# Side-chain replacements in a nanobody against PBS lyase

The target was PBS lyase from Burkholderiaceae.

Target sequence: MTRHYPPTSRHALTTALEHPDASLRLAAALGAGTAPDPGQITLLVKRCGVEPDFFVRDMLTWALTRHTQDLTLPLLLDELRSPLAQARSQALHTLSKIGDPATWSAITSGHLHDPDPEVARTAWRTAAGLVPTWQRAALARELVRELGRGDKDLKRSLSRALLMLGDDAMAPLVAAAARHTDPAVRVHACASLRLIADPESAFVLDPADAWRAGAPLPDADEQAG

Starting nanobody, numbered sequentially along its chain: EVQLLESGGGEVQPGGSLRLSCAASGFTVGDSRMHWYRQAPGKQREWVSTIFKAGDTVYASSVKGRFTISRDNAKNTLYLQMSSLRAEDTAVYYCAKRDRKPSTEEFRTYWGQGTLVTVKP

All structures and outcomes described here were predicted by computation, and none was measured in an experiment.

## Design 1: R33T

The starting nanobody served as the first template. Threonine replaced its CDR1 residue Arg33, which formed a salt bridge with target Asp167 and a hydrogen bond to the backbone of target Ile196.

Predicted binding was reduced, and the template was kept. The variant could not be placed reliably on the target. Threonine, short and uncharged, probably could not stand in for either interaction.

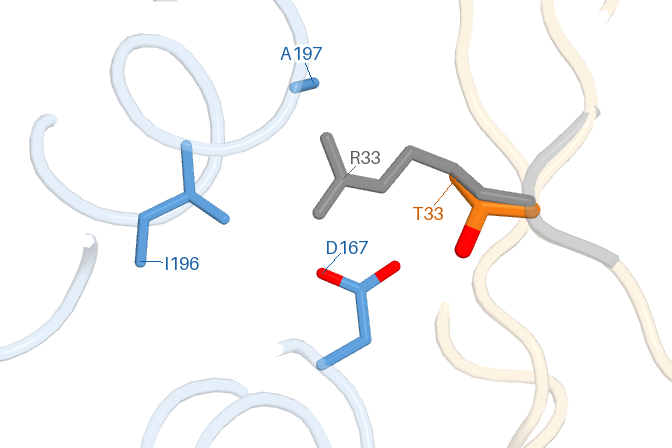
R33T laid onto the template's pose, with the old side chain in gray, the new one in orange, and target Asp167, Ile196 and Ala197 in blue. These views use one predicted model apiece and draw its polar contacts as dashes; the text counts only contacts that most of the models share.

## Design 2: F52L/D56P/R100Y

Three binder residues changed together. In CDR2, Phe52 lay against target Asp167, Ala171, Leu193, Ile196 and Ala197, and Asp56 against target Ala175. In CDR3, Arg100 only grazed target Leu163, Met164 and Gly166.

The combination was expected to be a weaker binder and was dropped. Its binding geometry was uncertain. Leucine may have underfilled the ring's space, or proline may have strained the loop, but the effects could not be separated.

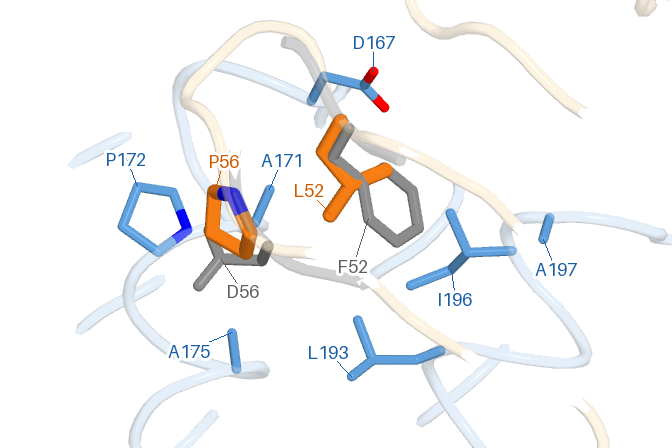
F52L and D56P, with target residues including Ala171, Ala175, Leu193 and Ile196.

## Design 3: F52L/R98N/R100G

Here F52L was joined by two CDR3 replacements, removing Arg98's salt bridge to target Asp198 and Arg100's light contacts around target Met164.

This design was inferior by the score, so the template stayed. No dependable pose emerged. Lost aromatic packing, a lost charge pair and the flexibility of glycine were all plausible causes.

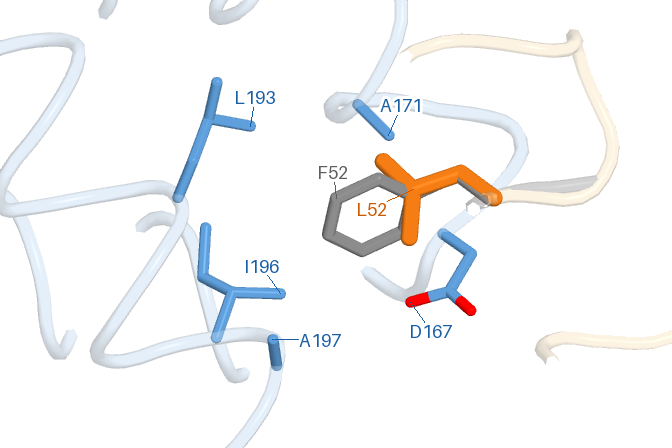
F52L laid onto the template's pose, among target Asp167, Ala171, Leu193, Ile196 and Ala197.

## Design 4: D56L

Binder Asp56, which rested against Ala175 in a target helix, became leucine.

The modelled interface deteriorated, and the replacement was discarded. A hydrophobic residue might seem a natural partner for alanine, but without a trustworthy pose the contacts offered no explanation.

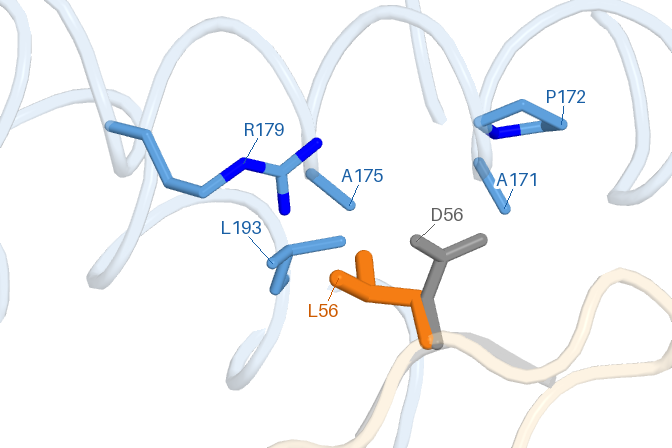
D56L laid onto the template's pose, near target Ala171, Pro172, Ala175, Arg179 and Leu193.

## Design 5: H35R

Arginine replaced His35 in CDR1, a residue that just brushed target Ala197.

The result was a weaker predicted binder with no well-defined placement, and the template stood. A long, charged side chain may have been hard to accommodate beside this small nonpolar target residue.

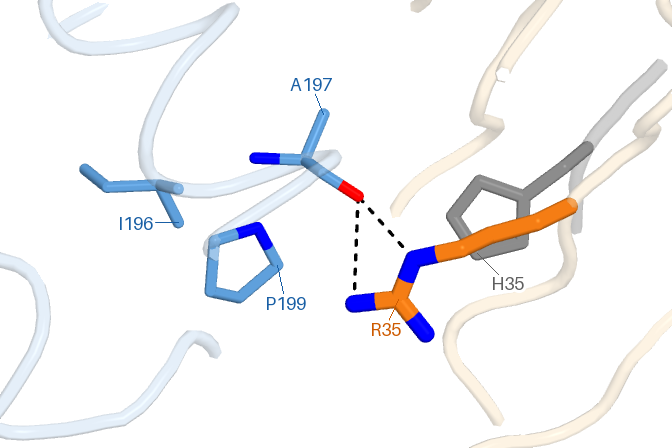
H35R beside target Ile196, Ala197 and Pro199.

## Design 6: F52I

Binder Phe52 alone was changed, to isoleucine. Its ring had covered the largely hydrophobic patch around target Ala171, Leu193, Ile196 and Ala197.

Predicted binding was reduced, so phenylalanine stayed. The variant's position on the target was unresolved. Since isoleucine is also hydrophobic, the size and flat shape of the ring probably mattered.

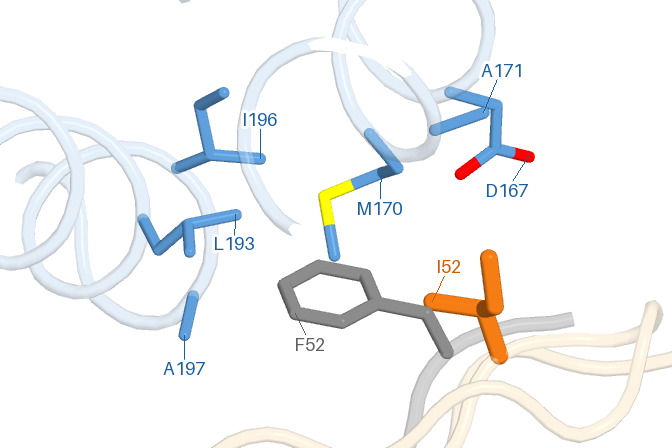
F52I with target Asp167, Met170, Ala171, Leu193, Ile196 and Ala197.

## Design 7: R33K/D56I/R100L

This design altered binder Arg33, which linked target Asp167 to the Ile196 backbone, binder Asp56 beside target Ala175, and binder Arg100 at the edge of target Leu163, Met164 and Gly166.

Predicted binding was improved, and the design became the template with all three replacements. Lys33 kept the salt bridge but lacked the backbone hydrogen bond. Ile56 spread across target Ala171, Pro172 and Ala175, while Leu100 made no lasting contact. Isoleucine's fit to that nonpolar surface was a plausible contributor, although it was never tested alone. Leucine had fared poorly at position 56, so hydrophobicity by itself seemed insufficient.

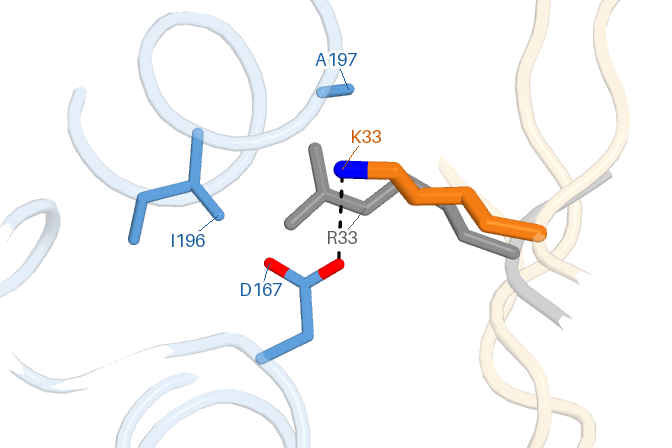
R33K with target Asp167, Ile196 and Ala197.

## Design 8: K33R

Binder Lys33, which lay against target Asp167 and paired with its charge, was returned to arginine.

The modelled interface improved, giving a new template that retained Ile56 and Leu100. Arg33 held the salt bridge and regained the hydrogen bond to the target Ile196 backbone, and binder Glu105 gained contact with target Leu163. Arginine's broad guanidinium group probably served two partners better than lysine's single amine. This suggested that the previous gain had come from position 56, position 100 or both.

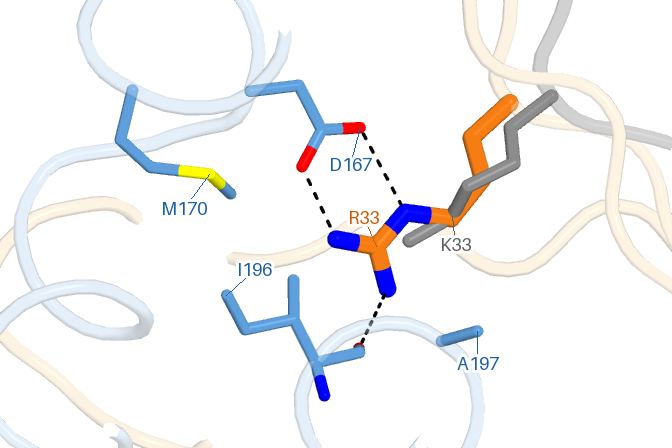
K33R with target Asp167, Met170, Ile196 and Ala197.

## Design 9: I56Y

Tyrosine took the place of binder Ile56, which sat on target Ala171, Pro172 and Ala175.

The variant was far inferior by the score and was set aside. No credible bound arrangement was found. The large ring and its polar hydroxyl may have fitted poorly where compact isoleucine had lain close to the helix.

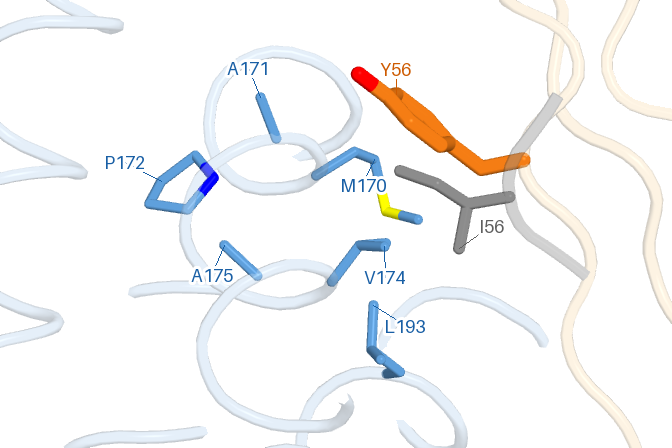
I56Y with target residues including Ala171, Pro172, Val174 and Ala175.

## Design 10: E105Y

Glu105 in CDR3 formed a salt bridge with target Arg160 and touched target Leu163. It was replaced by tyrosine.

Predicted binding was essentially unchanged, and the template kept glutamate. Tyr105 hydrogen-bonded to the backbone of target Arg160 and lay against Leu163 and Met164. Elsewhere, binder Lys53 lost its salt bridge to target Asp168. The new contacts may have roughly offset the lost charge pairs.

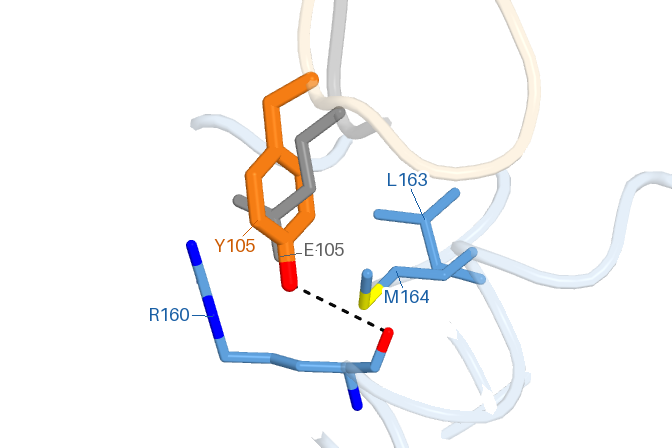
E105Y with target Arg160, Leu163 and Met164.

## Design 11: T104I

Thr104 in CDR3, which had no persistent contact with the target, became isoleucine.

A much weaker binder was predicted, and threonine was retained. Ile104 only skimmed target Leu163, while binder Leu100 and Glu105 both lost the packing they had against that residue in the template. Threonine may have supported a loop shape that positioned its neighbors.

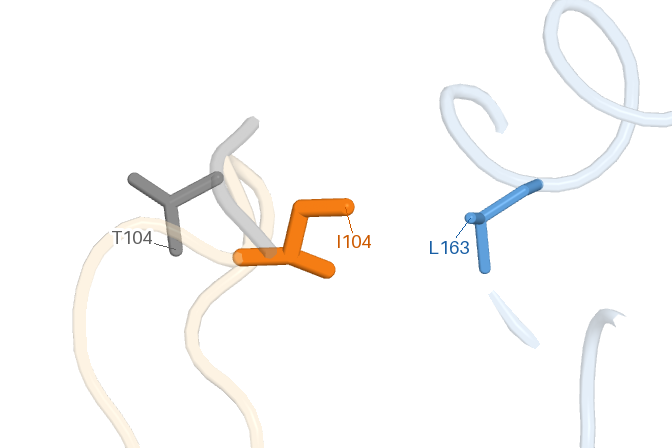
T104I near target Leu163, with the template laid onto the new pose.

## Design 12: K53L

Leucine replaced Lys53 in CDR2, the salt-bridge partner of target Asp168.

The modelled interface deteriorated sharply, leaving the template in place. Leu53 hardly reached Asp168, and the nanobody shifted. Binder Ile56 lost contact with target Ala171, as did binder Leu100 with target Leu163. Lysine probably helped to orient the binder, although design 10 had lost the same salt bridge at no net cost, so the charge pair may not have been the whole explanation.

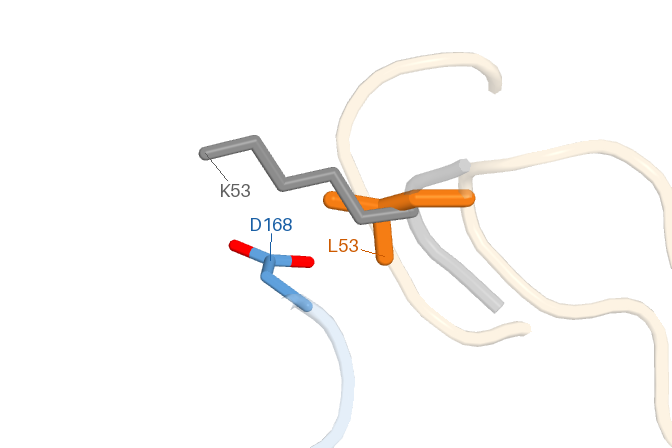
K53L beside target Asp168.

## Design 13: L100H

Binder Leu100, which leaned on target Leu163, was exchanged for histidine.

This design was superior by the score and became the template. His100 contacted both Leu163 and Met164 of the target. Binder His35, Tyr37 and Ser103 gained packing against target Ala197, Asp198 and Gly129, respectively, while the salt bridge from binder Lys64 to target Asp209 was lost. The flat, partly polar ring may have suited this helix surface and let CDR3 settle closer.

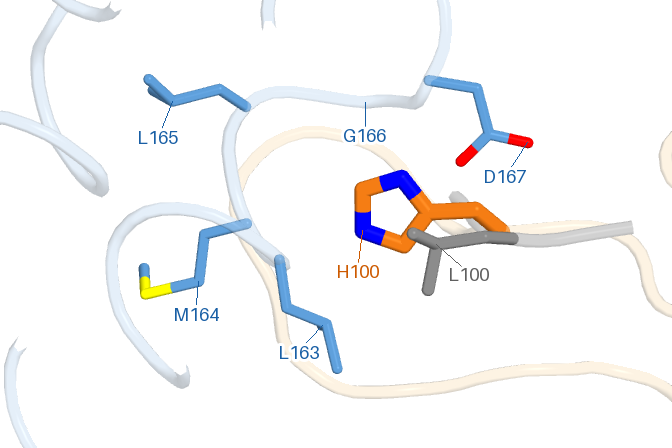
L100H with target Leu163, Met164, Leu165, Gly166 and Asp167.

## Design 14: R33F

Phenylalanine replaced binder Arg33, which now lay against target Ile196 as well as bonding to its backbone and pairing with target Asp167.

Predicted binding was greatly reduced, and arginine stayed. The complex could not be modelled with confidence. Phenylalanine offers bulk without charge or a side-chain hydrogen-bond donor, so this position probably depended on polar chemistry, as the threonine and lysine variants had also suggested.

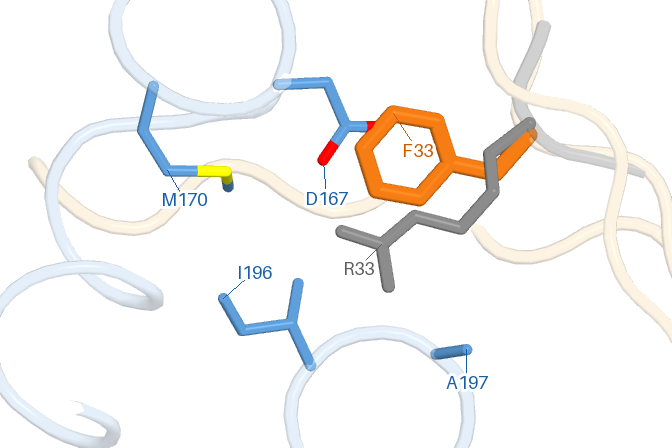
R33F laid onto the template's pose, with target Asp167, Met170, Ile196 and Ala197.

## Design 15: T104D

Binder Thr104, in only glancing contact with target Leu163 and Met164 in this template, became aspartate.

The variant was expected to be a far weaker binder and was not adopted. Asp104 found no steady partner, and packing was lost between binder Arg33, Ile56 and His100 and target Ile196, Ala171 and Met164, respectively. Both a hydrophobic and a charged replacement had now disturbed contacts elsewhere, which suggested a structural role for threonine.

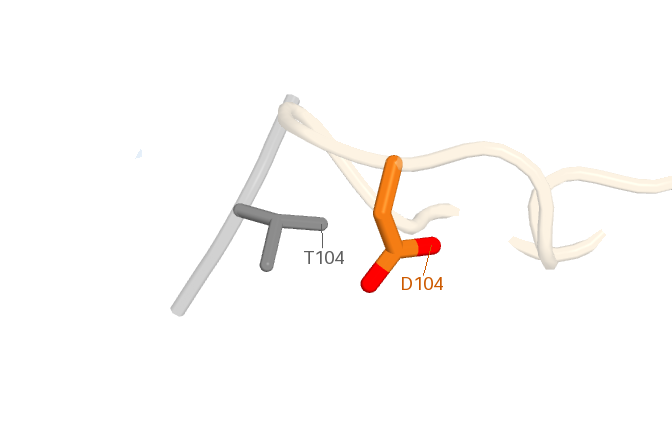
T104D with the template laid onto the new pose and no target residue close enough to be drawn.

## The best design: D56I/R100H

Design 13 was the best overall and differed from the start only by D56I/R100H. Its predicted binding was greatly improved over the start, although its interface was modelled with only moderate confidence.

Final sequence: EVQLLESGGGEVQPGGSLRLSCAASGFTVGDSRMHWYRQAPGKQREWVSTIFKAGITVYASSVKGRFTISRDNAKNTLYLQMSSLRAEDTAVYYCAKRDHKPSTEEFRTYWGQGTLVTVKP

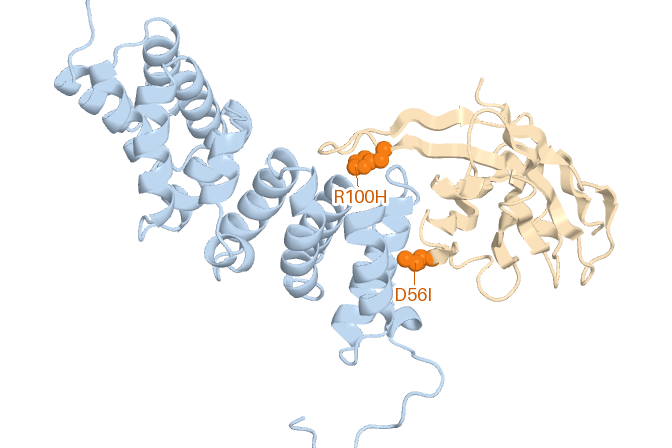
The whole final complex, with the target in pale blue, the binder in pale orange and the D56I/R100H side chains as orange spheres.

## What this target wanted from a binder

The predictions favored a hydrophobic center flanked by complementary charges. Binder Phe52 covered target Ala171, Leu193, Ile196 and Ala197, with framework Trp47, Thr50 and Val58 packed nearby. Binder Arg33, Lys53 and Arg98 faced the target's acidic Asp167, Asp168 and the Asp198 and Glu200 pair, respectively. Arginine was preferred at position 33, probably because it also reached the target backbone.

At binder position 56, the best design placed isoleucine against target Ala171, Pro172 and Ala175. In CDR3, histidine was favored over leucine at position 100, beside target Leu163 and Met164. Binder Ser103 hydrogen-bonded to target Arg136 and the Met164 backbone, and position 105 accepted either glutamate or tyrosine near target Arg160.

The predictions argued against removing the binder's positive charge at 33 or 53, trading the ring at 52 for an aliphatic side chain, placing arginine at 35, or using leucine or tyrosine at 56. They also favored keeping Thr104, even though it made little contact with the target itself.